# Reshaping a minibinder for a bacterial Fe-S oxidoreductase

The target is a bacterial Fe-S oxidoreductase, or possibly one domain of it: MSEAVKRVQELLKLPQYLCNMCGKCCKIATFKGGLSYEEIKKLAESTDEDPSQIEGAKDFLSIFAPYNSRKEAEEAGVGFIDRVLERFGKDSDVSFFYCKFIGENNSCLIHEDRPLLCRMYPIPHERTFYNPGCGFEEQGKKNWQEIENIIEDLRKKHQ

The starting minibinder: SNIKELLRLAKQVLKEKDSSKLEEIKKILSKEYKKLLKEDEDDDDDDDEEKKKKLSESKKTQLEIIEVQIVILKQILKFSNIYIFN

Folding the sequences together gives this model.
């Protein structure tokens, strides 16, 4: 494995201590396509779908539970629901979820035993949207810039 | 020309927002990676050592470019099922 590959792998992981436990990503989550809880359960229990989608559904359900209504989600995550609805459309049937393990003061009740999904999120990328005050933002943007630099250097070196 | 296309795909990976298109790029890169690995297995009979060395270095370059792109794509696509706050 080349040094460039090893470095990119390192840069794609942000140290977990950067999390300041603001709780914003734990209070509002959606699944791909805006799927409802029942649809995600059906996908997780299926045997004839893409294995990666089945695993993703199982992982999501192990962490997240549905809000009882959109109103409940709006009360928990004021301002963040609007950003999600801009992506899907205001009249969309997007379902919203919360982390089952969020505790008082937005702390994570299972922080030391967090599943892989939580330990790998956020991934530094140009598309990554960091909420204001997110502890990952500064380092995440720096890591992505270095990844871009690595690719540009490979382009120059290998023409 | 294969390196030129791989570098074009690298630029696209950095900028592409559509996960369907990223999956397609990943499939293309995975196919090219397997193809290059098979070519290594078949090259043992070439007696031209200098030509063989130049081809091997070219293959190393292509493999390195593909591997970097696949690493990035795996991480992006692994979490494309979840929109937590973006």
């Amino acid at each position: 494995m080349s040094e460039a590959v090893k470095r990119v792998q390192e840069l794609l992981k942000l140290p977990q201590y950067l999390c300041n436990m603001c709780g914003k990503c734990c209070k509002i989550a959606t699944f791909k396509g805006g799927l409802s809880y029942e649809e995600i359960k059906k996908l997780a229990e299926s045997t004839d779908e893409d294995p990666s989608q089945i695993e993703g559904a199982k992982d999501f359900l192990s962490i997240f539970a549905p809000y009882n209504s959109r109103k409940e989600a709006e009360e928990a995550g004021v301002g963040f629901i609007d950003r999600v609805l801009e992506r899907f459309g205001k009249d969309s049937d997007v379902s919203f979820f919360y982390c089952k393990f969020i505790g008082e003061n937005n702390s994570c009740l299972i922080h030391e035993d967090r599943p892989l999904l939580c330990r790998m999120y956020p991934i530094p990328h140009e598309r990554t949207f960091y909420n204001p005050g997110c502890g990952f933002e500064e380092q995440g943007k720096k890591n992505w810039q270095e990844i871009e630099n690595i690719i540009e250097d490979l382009r120059k070196k290998h023409q | 020309s294969n390196i030129k296309e791989l570098l074009r795909l690298a630029k696209q990976v950095l900028k592409e927002k559509d996960s369907s298109k990223l999956e397609e790029i990943k499939k293309i890169l995975s196919k090219e990676y397997k193809k290059l690995l098979k070519e290594d297995e078949d090259d043992d009979d070439d007696d031209d050592e200098e030509k063989k060395k130049k081809l091997s270095e070219s293959k190393k370059t292509q493999l390195e470019i593909i591997e970097v792109q696949i690493v990035i794509l795996k991480q992006i696509l692994k979490f494309s099922n979840i929109y937590i706050f973006n």

All structures and binding effects here are computed rather than measured, so they may be mistaken.

## Round 1: Ala10→Leu and Val13→Ile

Ala10→Leu and Val13→Ile, both in the binder's first helix, leave predicted binding essentially unchanged. Leu10 settles against target Ile151, which alanine only grazed, while position 13 goes from brushing target His125 to brushing Arg127. Binder Leu14, however, loses its hold on target Glu148 and Ile151, perhaps cancelling the gain. The starting design remains the template, the best design so far, on which the next changes are made.

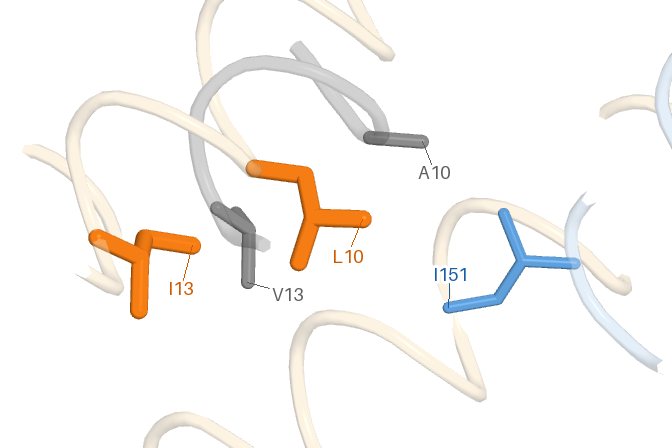
Ala10→Leu and Val13→Ile, with old side chains in gray, new ones in orange and target Ile151 in blue. Each close-up shows one of several predicted models, with close polar atoms joined by dashes; some don't hold up in repeat predictions, and the text doesn't count them.

## Round 2: Lys78→Tyr

Lys78→Tyr, in the binder's third helix, is predicted to strengthen binding. The lysine hardly reached target Leu116, whereas tyrosine lies against target Leu117 and hydrogen-bonds to Asp59. Tyrosine probably suits this mixed surface because it offers a ring to the leucine and a hydroxyl to the acid. This design becomes the template.

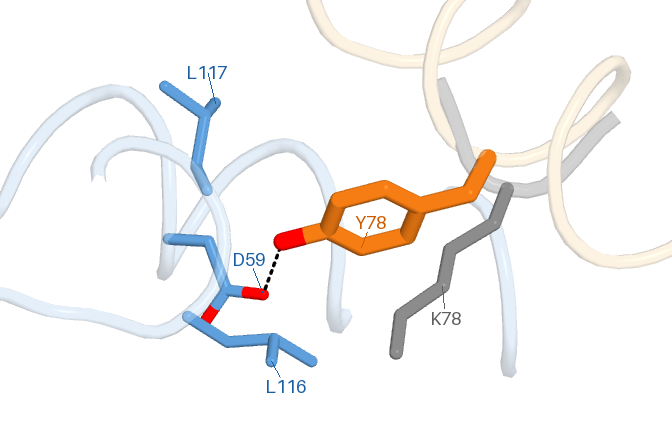
Lys78→Tyr beside target Asp59, Leu116 and Leu117.

## Round 3: Leu14→Phe and Lys15→Arg

With Leu14→Phe and Lys15→Arg in the first helix, predicted binding is reduced. Phe14 meets the same target residues as leucine did: Trp144, Glu148 and Ile151. Lys15 formed salt bridges with target Glu126 and Glu148, but arginine, despite its matching charge, merely skims target Arg127. Either the lost pairing or the bulkier ring could be responsible, and neither change is kept.

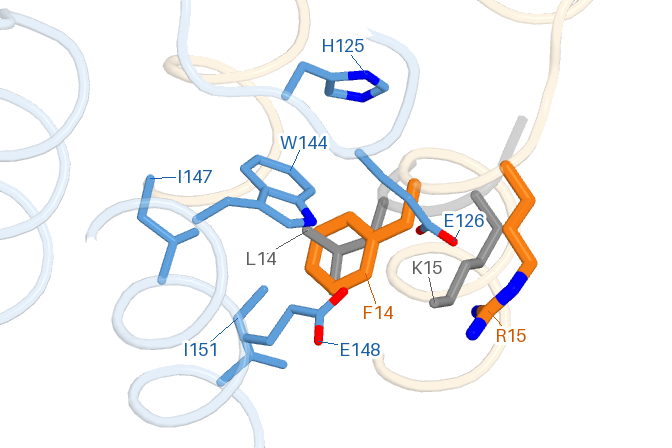
Leu14→Phe and Lys15→Arg near target Glu126, Trp144, Glu148 and Ile151.

## Round 4: Ile84→Val and Phe85→Met

Ile84→Val and Phe85→Met, in the binder's tail loop, make little difference to predicted binding. Ile84 had only glancing contacts, while Val84 rests on target Arg87 and Phe88 and makes a backbone hydrogen bond to Arg87. Met85, though, gives up the ring's close fit with target Ala29 and Tyr121. It looks like an even trade, and the template stays.

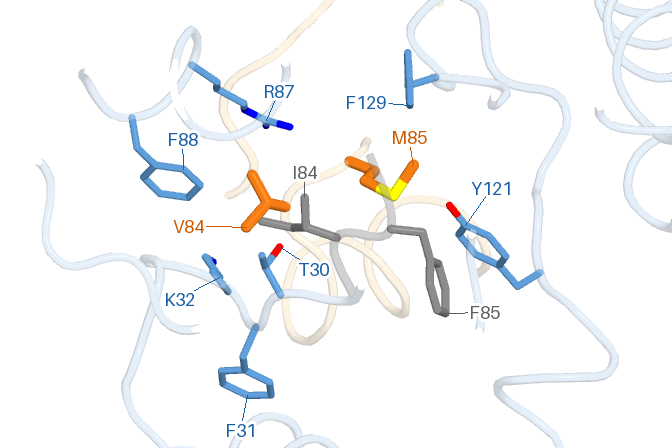
Ile84→Val and Phe85→Met among target Arg87, Phe88 and Tyr121.

## Round 5: Lys15→His and Ile84→Asn

Predicted binding improves with Lys15→His in the first helix and Ile84→Asn in the tail. His15 replaces lysine's salt bridges with a hydrogen bond and close contact to target Glu126. Asn84 leans on target Phe88, where isoleucine only brushed Ala29 and Thr30, and binder Ile82 gains a backbone hydrogen bond with target Lys32. Either site could supply the benefit, and both changes enter the template.

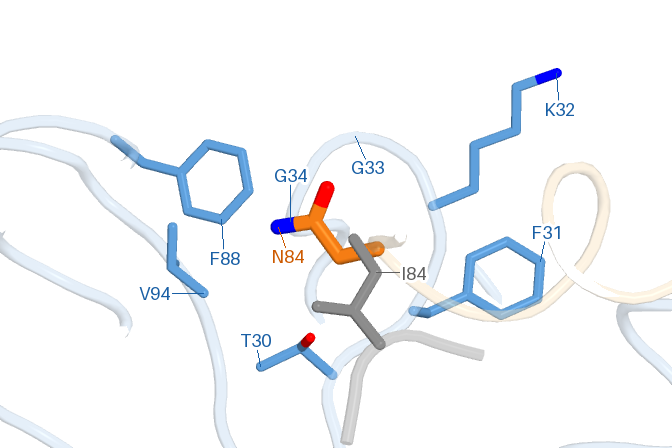
Ile84→Asn with target Thr30, Lys32 and Phe88.

## Round 6: Tyr78→His and Asn81→Gln

Tyr78→His in the third helix, together with Asn81→Gln in the tail, is predicted to weaken binding sharply. The shorter histidine loses the hydrogen bond to target Asp59 and nearly all contact with Leu116 and Leu117. Gln81 touches target Lys32 but lacks asparagine's hydrogen bond to it. Given round 2, losing tyrosine is the likelier cause, though the tail may contribute. Both changes are dropped.

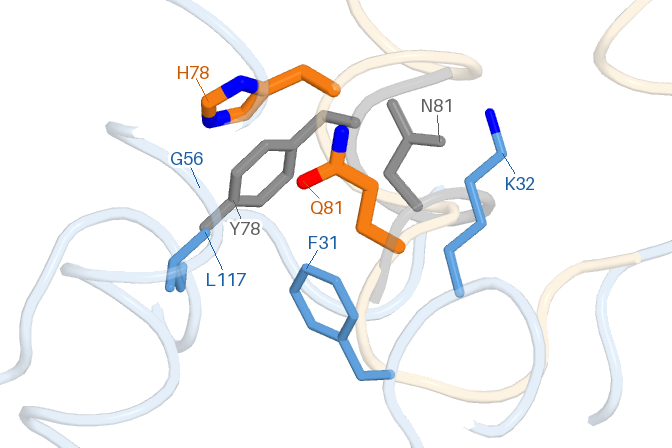
Tyr78→His and Asn81→Gln near target Lys32 and Leu117, with the old binder laid onto the new pose.

## Round 7: Asn81→Tyr and Phe85→Tyr

After Asn81→Tyr and Phe85→Tyr in the tail, predicted binding is about the same. Tyr81 exchanges a hydrogen bond to target Lys32 for contact across Phe31, Lys32, Ser52 and Gln53. Tyr85 stays against target Ile123 and His125, adding hydrogen bonds to His125 and, through its backbone, Arg87. Losses elsewhere, including binder Gln75's contact with target Ile123, may offset these additions. The template is retained.

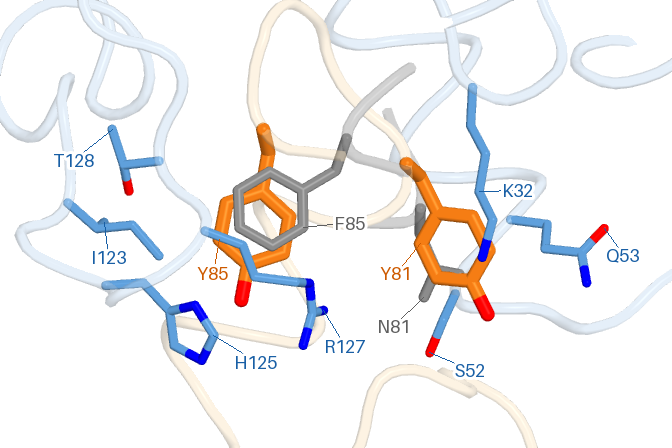
Asn81→Tyr and Phe85→Tyr with target Lys32, Gln53, Ile123 and His125.

## Round 8: Phe79→Tyr and Asn86→Pro

Phe79→Tyr in the third helix and Asn86→Pro at the tail's tip reduce predicted binding. Phe79 sat among target Leu117, Met120, Tyr121 and Ile123. Tyrosine hydrogen-bonds to the nearby target backbone but loses Tyr121, and those bonds may not repay the cost of burying a hydroxyl. Position 86 stays at the fringe of the interface, although proline could restrict the tail's shape. Neither change is carried forward.

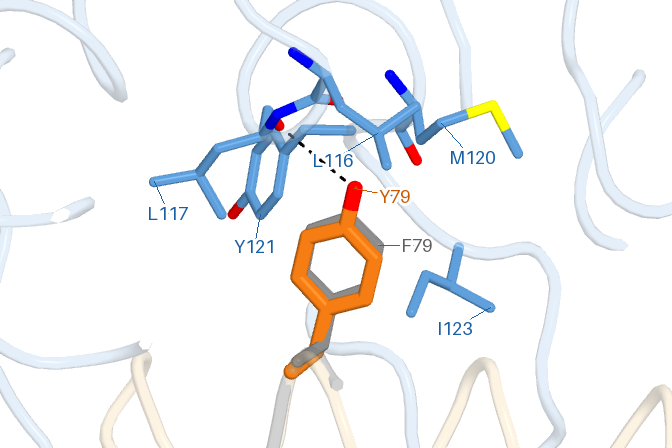
Phe79→Tyr amid target Leu117, Met120, Tyr121 and Ile123.

## Round 9: Tyr78→Leu and Ser80→Ala

Tyr78→Leu and Ser80→Ala, both in the third helix, are predicted to weaken binding greatly. Leucine reaches target Leu116 and Met120, but leaves Leu117 and cannot hydrogen-bond to Asp59. Position 80 only skims target Lys32 before and after. That points toward the missing tyrosine, without clearing alanine. The template stands.

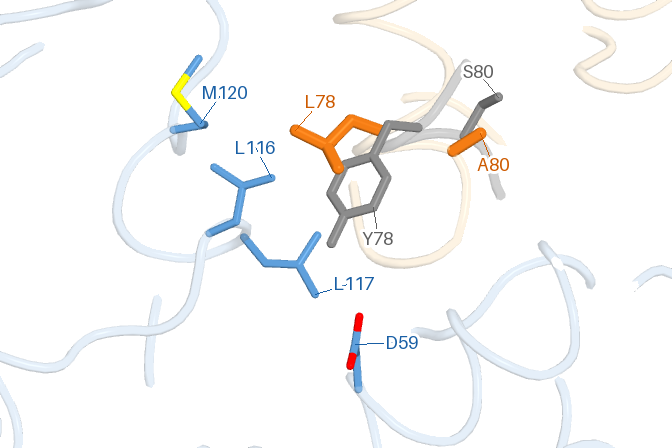
Tyr78→Leu and Ser80→Ala with target Asp59, Leu116, Leu117 and Met120.

## Round 10: Glu23→Lys and Tyr83→Asn

Glu23→Lys in the second helix and Tyr83→Asn in the tail improve predicted binding. Glu23 had no stable partner, but lysine forms a salt bridge with target Glu49 and touches Asp50 and Gln53. Nearby, binder Lys26 now pairs with target Asp50, suggesting that positive charge suits this acidic loop.

Asn83 gives up tyrosine's contacts with target Phe60, Phe64, Leu117 and Tyr121, and instead bonds backbone to backbone with Thr30. The effects of the two changes cannot be separated, and both join the template.

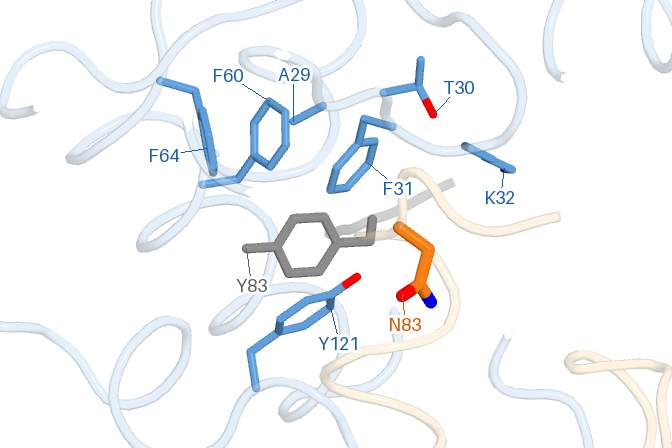
Tyr83→Asn near target Thr30, Phe60, Phe64 and Tyr121.

## Round 11: Ile82→Met

Predicted binding holds steady with Ile82→Met in the tail. Methionine keeps isoleucine's contacts with target Phe60 and Leu117 but loses Phe31, while binder Asn83 and Asn84 pick up contacts. The site seems to accept either hydrophobic side chain, and the template keeps isoleucine.

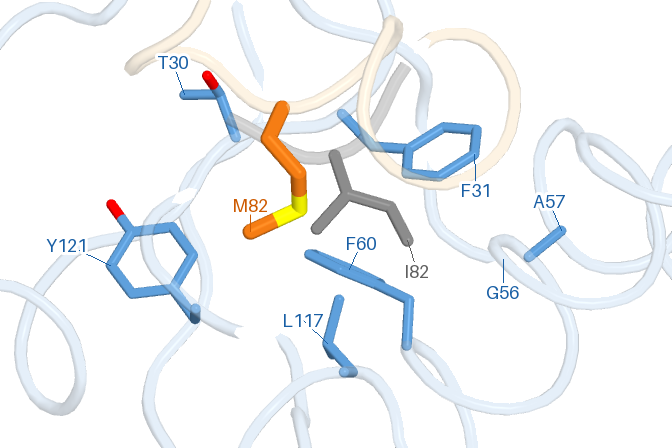
Ile82→Met beside target Phe31, Phe60 and Leu117.

## Round 12: Glu67→Leu and Ile72→Gln

With Glu67→Leu and Ile72→Gln in the third helix, predicted binding falls steeply. In the template, binder Glu67 lightly touches target Val5, and binder Ile72 rests against target Val8. The variant cannot be placed reliably on the target, so its contacts offer no explanation. A polar amide at a hydrophobic contact is one plausible cause, and losing the glutamate is another. Both changes are discarded.

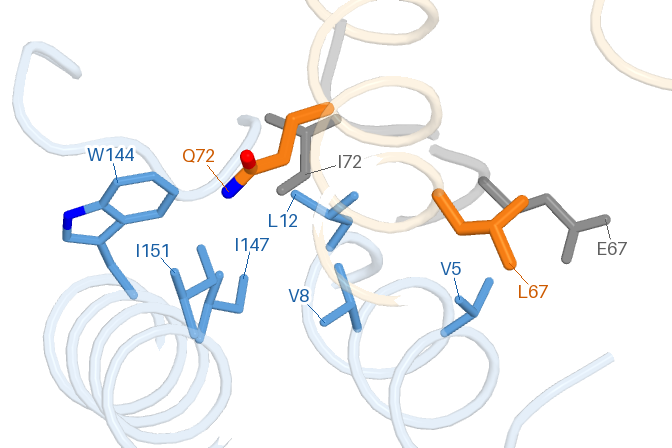
Glu67→Leu and Ile72→Gln with target Val5, Val8, Trp144 and Ile147.

## Round 13: Ser19→Val and Ile82→Met

Pairing Ser19→Val in the second helix with Ile82→Met has no clear effect on predicted binding. Valine, like serine, only grazes target Gln53. Met82 again loses target Phe31, this time adding Phe64 and Tyr121, while binder Asn81 lets go of target Lys32. The tail appears to rearrange without net benefit, so the template is unchanged.

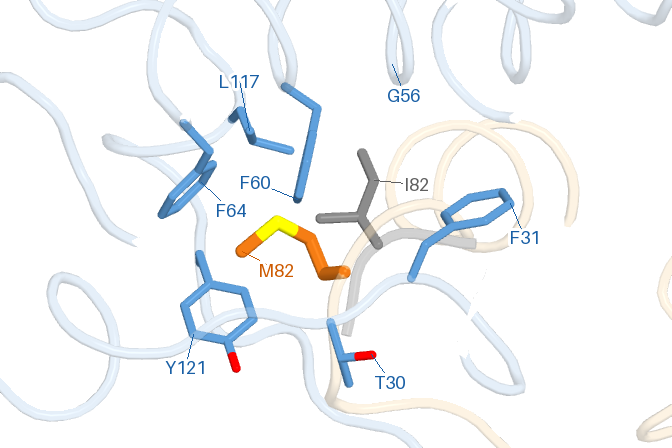
Ile82→Met among target Phe60, Phe64, Leu117 and Tyr121.

## Round 14: Glu67→Phe and Asn83→Lys

Glu67→Phe in the third helix and Asn83→Lys in the tail are predicted to weaken binding severely. The modelled complex is too uncertain to show what replaces binder Glu67's light touch on target Val5, or binder Asn83's backbone bond with target Thr30. As in round 12, Glu67 has become hydrophobic, so it may matter more than its contacts suggest, but each time another change could be to blame. The template keeps both residues.

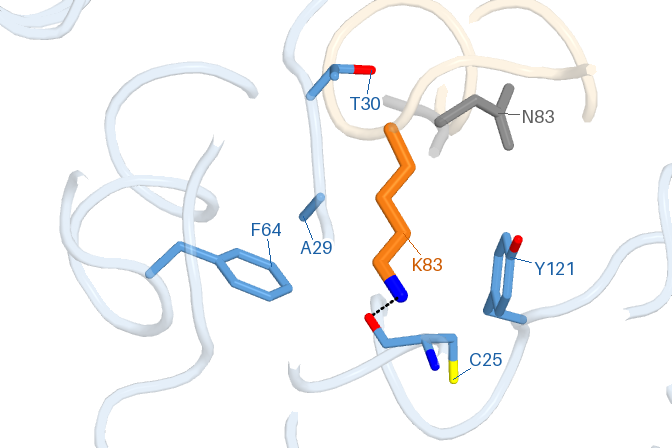
Asn83→Lys near target Cys25, Thr30, Phe64 and Tyr121.

## Round 15: Tyr78→Leu and Asn84→Met

Predicted binding is reduced by Tyr78→Leu in the third helix combined with Asn84→Met in the tail. Leu78 contacts target Leu116, Leu117 and Met120, but forfeits tyrosine's hydrogen bonds to Asp59 and the Leu117 backbone. Met84 finds no steady partner where asparagine brushed target Thr30, and the salt bridges of binder Lys23 and Lys26 disappear. Hydrophobic contact alone again seems a poor substitute for tyrosine, though Met84 may share the blame. Neither change is kept.

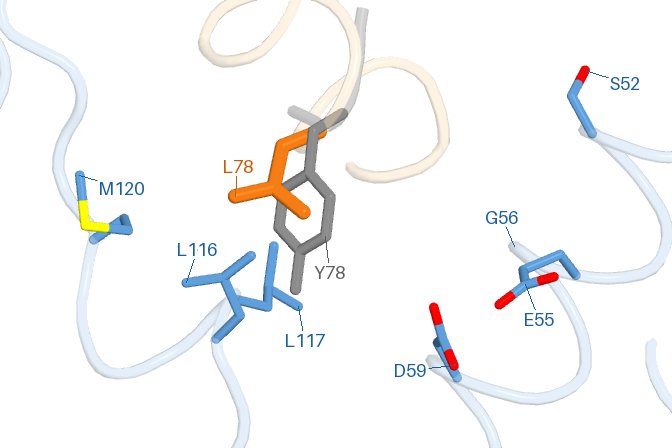
Tyr78→Leu with target Asp59, Leu116, Leu117 and Met120.

## The resulting design

The best design is the template from round 10, carrying Lys15→His, Glu23→Lys, Lys78→Tyr, Tyr83→Asn and Ile84→Asn. Its predicted binding is greatly improved over the start, and its interface is modelled with confidence.

Its sequence: SNIKELLRLAKQVLHEKDSSKLKEIKKILSKEYKKLLKEDEDDDDDDDEEKKKKLSESKKTQLEIIEVQIVILKQILYFSNINNFN

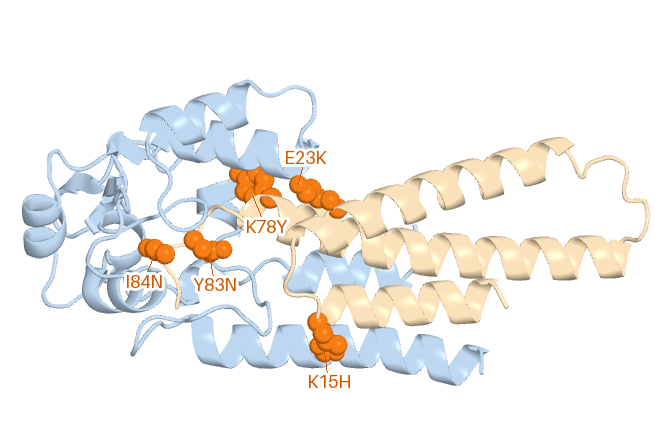
The whole final complex, with the target in pale blue, the binder in pale orange and side chains that differ from the start as orange spheres.

## What this target wants from a binder

The predictions favor a hydrophobic core supplied by the binder's first and third helices. Binder Leu7, Ala10 and Leu14 line the target helix running from Trp144 to Arg155, while binder Val68, Val71 and Ile72 cover the target's first helix. Binder Phe79 sits among target Leu117, Met120, Tyr121 and Ile123.

The clearest preference is for tyrosine at binder position 78, where it links target Asp59 with the neighboring leucines. It is the only improvement traced to a single change. Lysines at binder positions 23 and 26 complement target Glu49 and Asp50, and binder His15 hydrogen-bonds to target Glu126, though support for these comes from paired changes.

In the tail, the favored design pairs the backbones of binder Asn81 and Asn83 with target Lys32 and Thr30. Between them, isoleucine or methionine at position 82 serves about equally well.

The predictions argue against replacing binder Tyr78 with histidine or leucine. More tentatively, they disfavor a hydroxyl on Phe79, a polar residue at 72, a hydrophobic one at 67, and Phe14 combined with Arg15. Extra contacts alone are an unreliable guide, since a gain at one position often comes with a loss at another.